The starting design is a helical minibinder of 92 residues that lays its first and third helices against its target, a META domain-containing protein from Bacteroidota.

Target sequence: MSCNNDDNNPRSEVKNQIESNVQQGTWRITKFIDSNEDETNHFIGYIFTFQNSGVLSANNGTNNYEGTWSITEGDIDDDSPDDLDFNIYFNLTNDFEDLNDDWDIISQSATKIELMDVSGGNGDEEYLTFEKN

Starting design: SSEEVRRFVLNLTENITDAKRLVKRLIKRGDFDEAERALRRERARVFALLRVDVRRHRFSRDRQRNRDRYIRRRFNRLQRFLRSHRRRARRQ

The two are predicted to dock like this:
Amino acid sequence: MSCNNDDNNPRSEVKNQIESNVQQGTWRITKFIDSNEDETNHFIGYIFTFQNSGVLSANNGTNNYEGTWSITEGDIDDDSPDDLDFNIYFNLTNDFEDLNDDWDIISQSATKIELMDVSGGNGDEEYLTFEKN
Amino acid sequence: SSEEVRRFVLNLTENITDAKRLVKRLIKRGDFDEAERALRRERARVFALLRVDVRRHRFSRDRQRNRDRYIRRRFNRLQRFLRSHRRRARRQ
């Protein structure tokens, strides 16, 4: 039984799958590591919603923040299967600004998305994980 | 309107992504000097777009700083990517 009707570009298929998965339900941050510091506690209690419009909302009952999300592909001539970016952007000057990045995708599923950023090669890695509620 | 602001933010991300694609394409061809020039031009172009938008929407200083830092972070990351690949090519 075929699981996929769009098989002419495996990267587009993965992109569409991730977009479909994150738009289902709500999500929470379960890991945020910034330069070897675990900052996950800054996001405790926030419920994230990835909307089809590209809006990413976060609400903890007191605060309601809006930013943007998107998944972008590299050049269509690029034969790298991992050239997908998970873009997050909040126009805020609080802890949510630290989520702003073109994140690399380590793994993805219907219930968990693991993101990473390895900038500059000095060992300062950033990790961000969303899990479905 | 909030919709106009949202569209600007999405457009900003798209412009940076286009710059990233252009620079990475030049790196793949081995055109590292052209990649450096393209990166500088694209960075300047995206900051120019921000300046026009700031004048039109009168953003607070904090929001202006946030957008400036976002653009800088994205292009600084692209610059490091370029330099890393250039170093690898020179070792061959």

Helix 1 crosses the target's strands at Thr68, Thr72, Asn87 and Tyr89 and reaches the loop that carries Asp75. Helix 3 runs from the target's Asn91 loop to an acidic patch formed by Asp101, Asp102, Asp117 and Glu126. All structures and outcomes here are computed predictions, with nothing measured.

The first mutant, L10V, shortens a helix 1 leucine that rests against the target's Thr68. Binding after L10V is predicted to be weaker than in the starting design, which remains the running best. The mutant cannot be placed reliably on the target. Valine has less reach than leucine and is less suited to a helix, and either property could account for the loss.

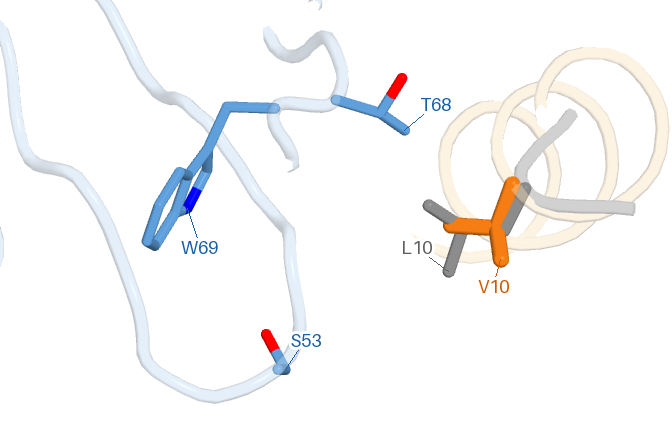
L10V laid onto the earlier design's pose, with the old side chain in gray, the new one in orange and target residues Ser53, Thr68 and Trp69 in blue. Dashes in these pictures mark polar contacts in a single prediction; the discussion ignores those that don't recur across predictions.

D62L puts leucine in place of a helix 3 aspartate that only grazes the target's Thr93. Set against the running best, the D62L mutant is a far weaker predicted binder. Its position on the target is uncertain, and so marginal an original contact does not explain so large an effect.

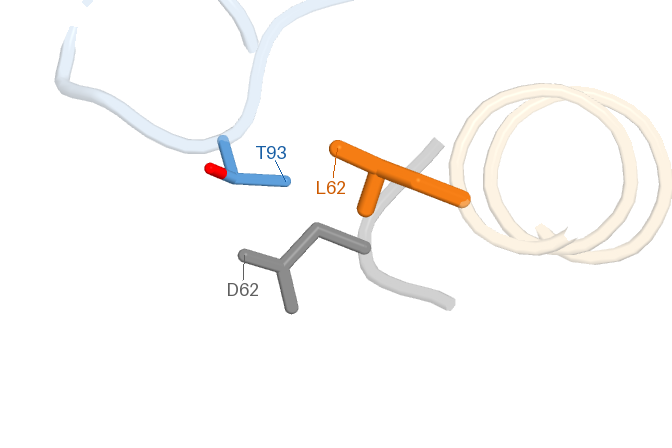
D62L beside Thr93 of the target.

R73Q removes the charge from a helix 3 arginine that forms salt bridges with the target's Asp101 and Glu126. Swap in R73Q and the design is expected to end up a much weaker binder. No dependable pose emerges. Glutamine can donate hydrogen bonds but is shorter and neutral, which suggests that these carboxylates need a positive partner.

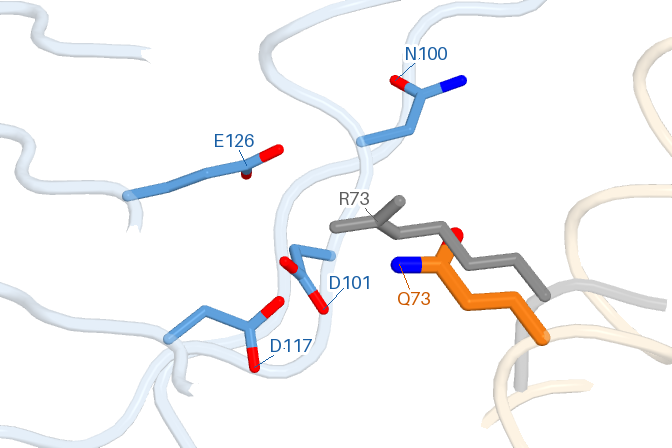
R73Q with target residues Asn100, Asp101, Asp117 and Glu126.

N66Q lengthens a helix 3 side chain by one methylene. The original asparagine lies against the target's Asn91 and hydrogen-bonds to Tyr89, Asn91, Glu97 and the backbone of Phe90 and Leu92. If the binder undergoes N66Q, its complex with the target is predicted to form less readily. The new contacts are unresolved, but the longer side chain probably carries the amide out of register with the loop backbone.

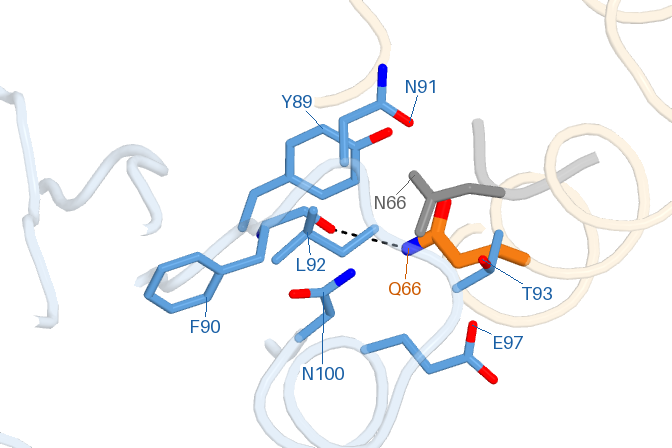
N66Q beside the target's stretch from Tyr89 to Thr93, with Glu97 and Asn100.

R63Q alters a helix 3 arginine that leans on the target's Asn91 and shares hydrogen bonds with it, involving the backbone of each residue. Modelled binding after R63Q is weaker. The mutant has no well-defined placement. Since glutamine keeps the same backbone groups, the loss plausibly comes from the arginine side chain's hold on the loop.

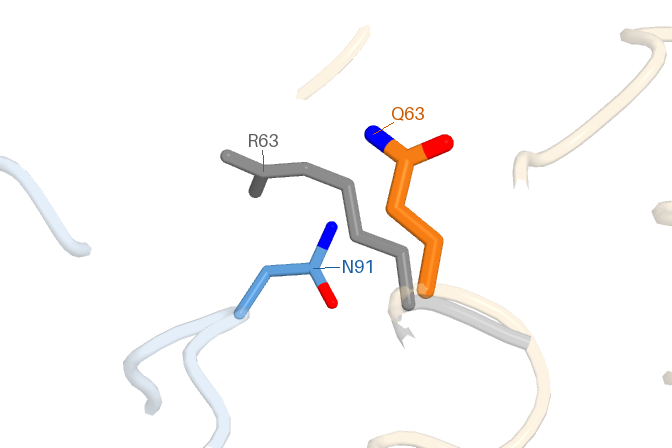
R63Q next to Asn91 of the target.

N66Y introduces an aromatic ring where the binder's Asn66 hydrogen-bonds to the target's segment from Tyr89 to Leu92 and to Glu97. Compared with the running best, the N66Y mutant is computed to be a far weaker binder. No trustworthy pose is available, though tyrosine is likely too bulky for this site and cannot reproduce the bonding pattern of a small amide.

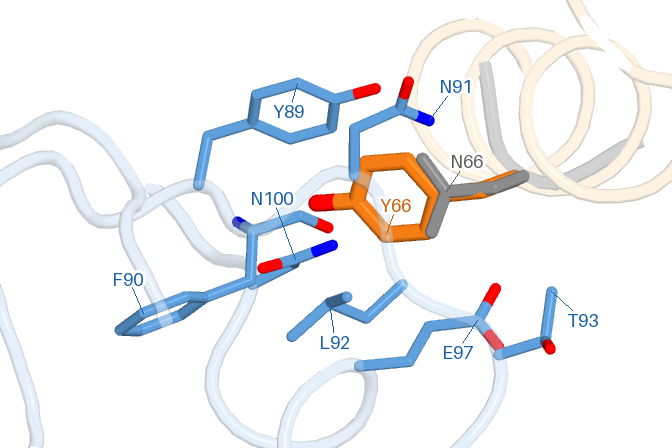
N66Y laid onto the earlier design's pose, with target residues including Tyr89, Asn91, Thr93 and Glu97.

R67L places leucine at a helix 3 position where arginine both touches and hydrogen-bonds to the target's Asn91. With R67L swapped in, the design ends up a weaker predicted binder. Its contacts cannot be assigned with confidence. A leucine side chain makes no hydrogen bonds, so it may be a poor neighbor for the target's amide.

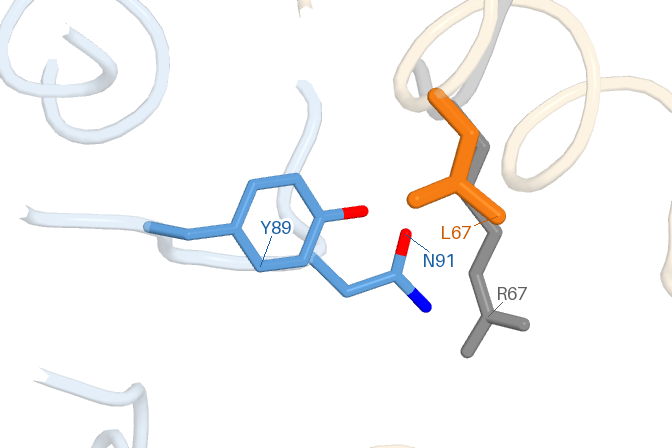
R67L with target residues Tyr89 and Asn91.

R6N, again made on the starting design, replaces a helix 1 arginine that lies against the target's Val55 and forms a salt bridge with Glu66. If the binder undergoes R6N, the complex is expected to form far more readily, and this mutant becomes the running best. Asn6 hydrogen-bonds to the target's Glu66 and rests on Thr68, while the binder's Arg63 loses its hydrogen bond to the backbone of Asn91. A smaller, neutral residue may fit over these strands more easily than arginine, even at the cost of a salt bridge.

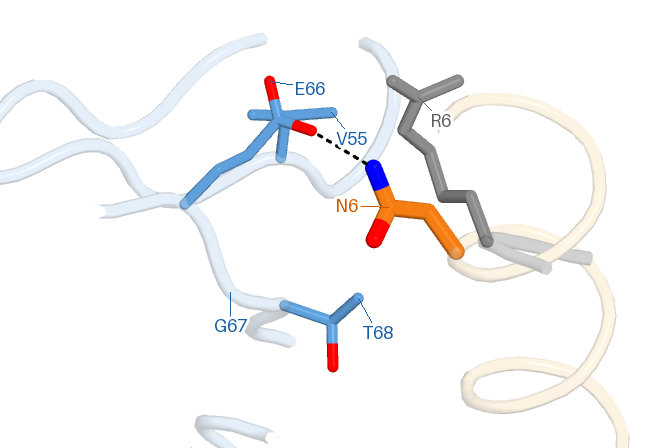
R6N with target residues Val55, Glu66, Gly67 and Thr68.

R77Y changes a helix 3 arginine that pairs with the target's Asp101, Asp102 and Asp117 and hydrogen-bonds to the backbone of Asp102. Predicted binding after R77Y is far weaker. Tyr77 finds no lasting contact. The binder's Arg74 gains a hydrogen bond to the backbone of Asp101, but its Lys20 and Arg25 lose their salt bridges to Asp102 and Asp75, respectively, and its Asn66 no longer packs against Asn91. Withdrawing a positive charge from the aspartate cluster appears to unsettle both helices.

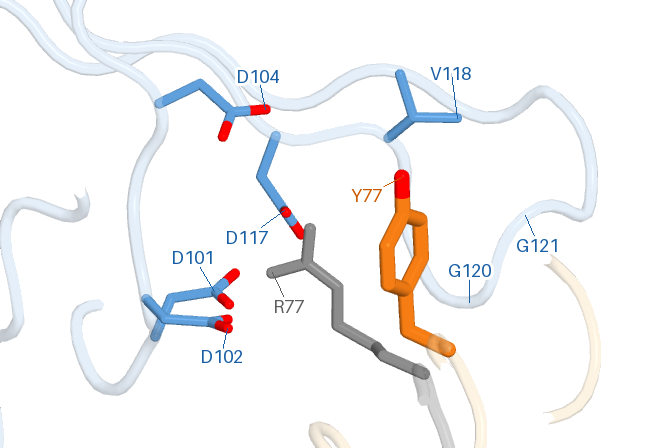
R77Y with target residues including Asp101, Asp102, Asp104 and Asp117.

R77K exchanges the same aspartate-bound arginine for lysine. Set against the running best, the R77K mutant is a far stronger predicted binder, and R6N+R77K is carried forward. Lys77 keeps the salt bridges and the backbone hydrogen bond, and also packs against the target's Asp117. Its compact ammonium group may sit better among the carboxylates in this particular design, although the small change in contacts does not fully explain the gain.

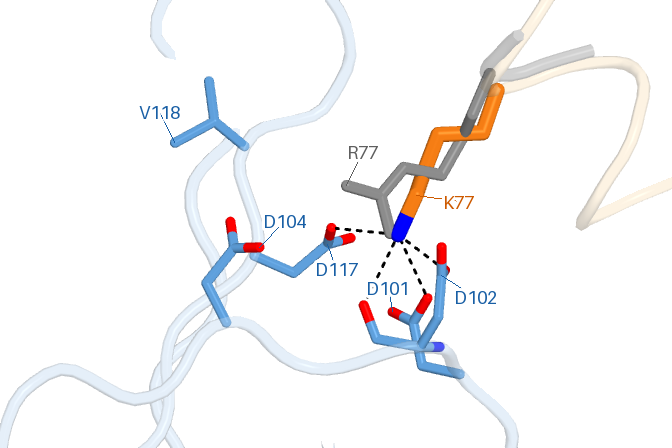
R77K among target residues Asp101, Asp102, Asp104, Asp117 and Val118.

N66Y is now made on R6N+R77K, where Asn66 retains its hydrogen bonds and lies against the target's Tyr89 and Asn91. Swap in N66Y here and the modelled design ends up a much weaker binder. Tyr66 touches the target's Asn91 and Thr93 but makes none of the former hydrogen bonds, and the binder's Arg63 loses its packing and backbone hydrogen bond with Asn91. Together with N66Q, this suggests that the loop needs both the amide and the short reach of asparagine.

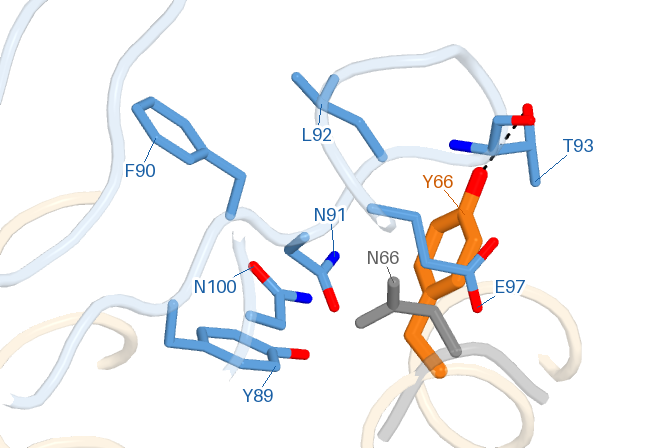
N66Y beside target residues Tyr89 through Thr93, Glu97 and Asn100.

N6Q extends the binder's Asn6, which hydrogen-bonds to the target's Glu66 and touches Thr68. If the binder undergoes N6Q, the complex is predicted to form about as readily, so Asn6 stays. Gln6 has no persistent partner, while the binder's Lys24 gains a salt bridge to Asp83, and its Tyr70 and Lys77 settle against Asn100 and Asp102, respectively. Unless those gains mask a loss, the benefit of R6N probably owes more to removing arginine than to the contacts of asparagine.

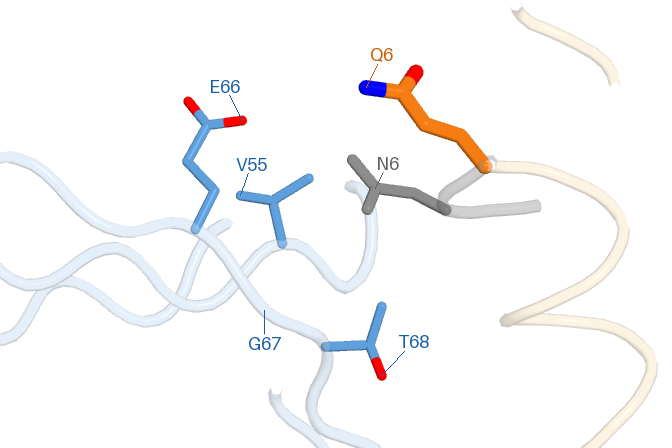
N6Q near Val55, Glu66, Gly67 and Thr68 of the target.

R21P substitutes proline for a helix 1 arginine that hydrogen-bonds to the backbone of the target's Glu73 and rests on Gly74. Computed binding after R21P is weaker. Pro21 meets the target's Asp75 and Ile76. The binder's Lys20 gains packing with Asp85, and its Lys24 and Lys28 form salt bridges with Asp83 and Asp75, respectively. However, its Asn6 leaves Thr68, its Thr13 leaves Asn87 and its Arg25 stops pairing with Asp75. Proline lacks a backbone amide hydrogen and may distort the helix, shifting contacts along its length.

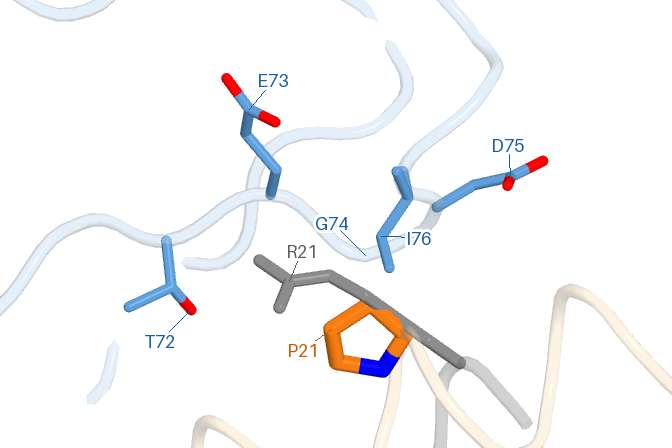
R21P beside the target's segment from Thr72 to Ile76.

R21L puts leucine in place of that arginine, at its contact with the target's Glu73 and Gly74. Relative to the running best, the R21L mutant is predicted to be a roughly equivalent binder, and it is not kept. Leu21 lies against the target's Ile76, and the binder's Arg25 again loses its salt bridge to Asp75. The cost of R21P therefore seems to come from proline itself more than from losing the arginine or that salt bridge.

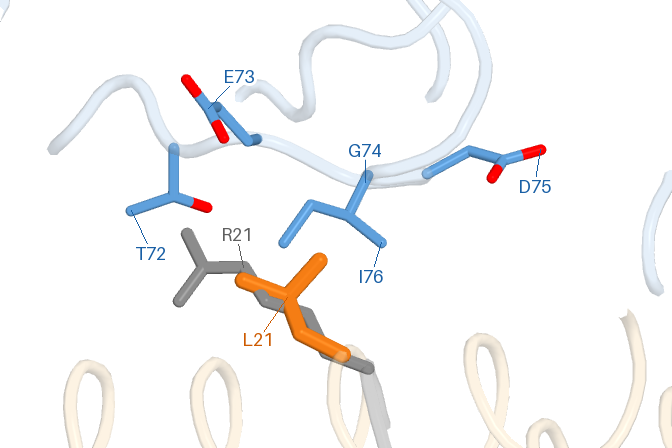
R21L with target residues Thr72, Glu73, Gly74, Asp75 and Ile76.

V9M replaces a helix 1 valine that sits against the target's Thr68 and Tyr89. With V9M swapped in, the design ends up a stronger predicted binder, making R6N+V9M+R77K the running best. Met9 contacts only Tyr89. Elsewhere, the binder's Arg74 gains a hydrogen bond to Asn87 and its Lys77 packs against Asp102, while its Asn6 loses the hydrogen bond to Glu66. Methionine is flexible and favors helices more than valine does, so it may adapt to the aromatic ring while steadying helix 1.

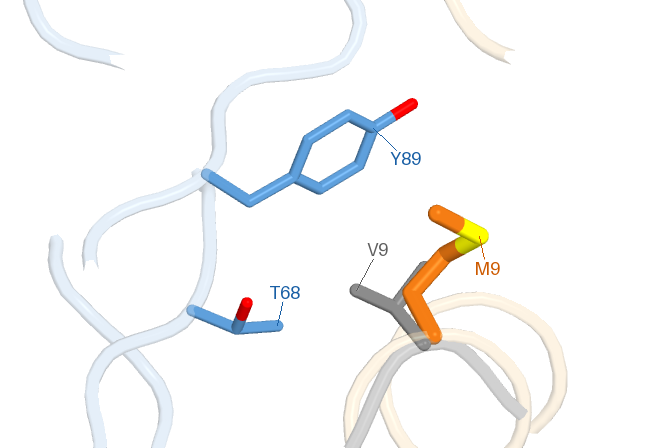
V9M with Thr68 and Tyr89 of the target.

K77R restores arginine where the binder's lysine pairs with the target's Asp101, Asp102 and Asp117, and also touches Asp102 and bonds to its backbone. If the binder undergoes K77R, the complex is expected to form about as readily, and Lys77 is retained. Arg77 keeps those contacts and adds a salt bridge to the target's Asp104 and packing against Asp117, without evident benefit. The earlier advantage of lysine thus appears to depend on the rest of the binder, which now includes Met9.

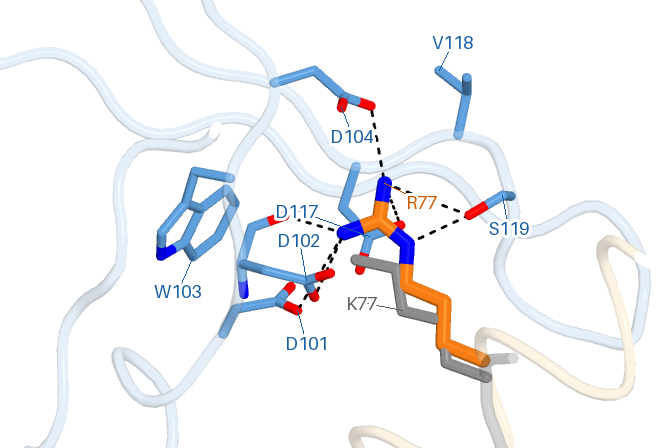
K77R with target residues including Asp101, Asp102, Asp104 and Asp117.

The best design overall is R6N+V9M+R77K, which has a confidently modelled interface and is predicted to bind far more strongly than the starting design.

Final design: SSEEVNRFMLNLTENITDAKRLVKRLIKRGDFDEAERALRRERARVFALLRVDVRRHRFSRDRQRNRDRYIRRRFNKLQRFLRSHRRRARRQ

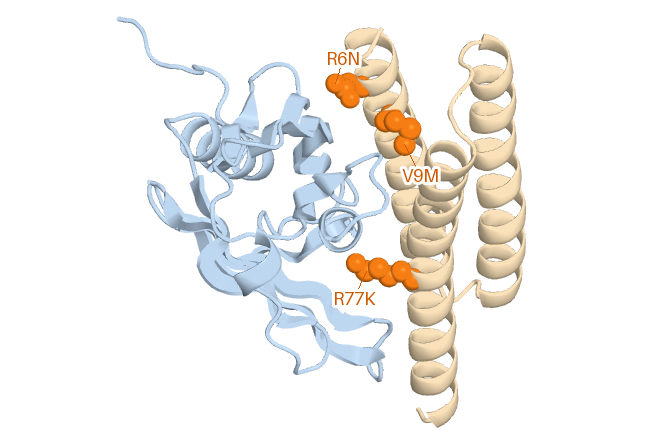
The whole final complex, with the target in pale blue, the binder in pale orange and the side chains changed by R6N+V9M+R77K as orange spheres.

The predictions favor a binder that meets the target's acidic patch with positive charge: arginine at position 73 and lysine or arginine at 77, with lysine matching or exceeding arginine according to context. The binder's Lys20 and Arg74 also pair with this region, although neither is varied. At the target's Asn91 loop, the preference is for closely fitted hydrogen bonding, with Asn66 flanked by Arg63 and Arg67. Aspartate is also favored over leucine at binder position 62, for reasons the contacts leave open.

On helix 1, the predictions favor methionine at 9 against the target's Tyr89, leucine at 10 against Thr68, and a neutral amide at 6, while position 21 accepts arginine or leucine. They argue against neutral residues at 73 or 77, larger side chains at 66, valine at 9 or 10, arginine at 6 and proline at 21.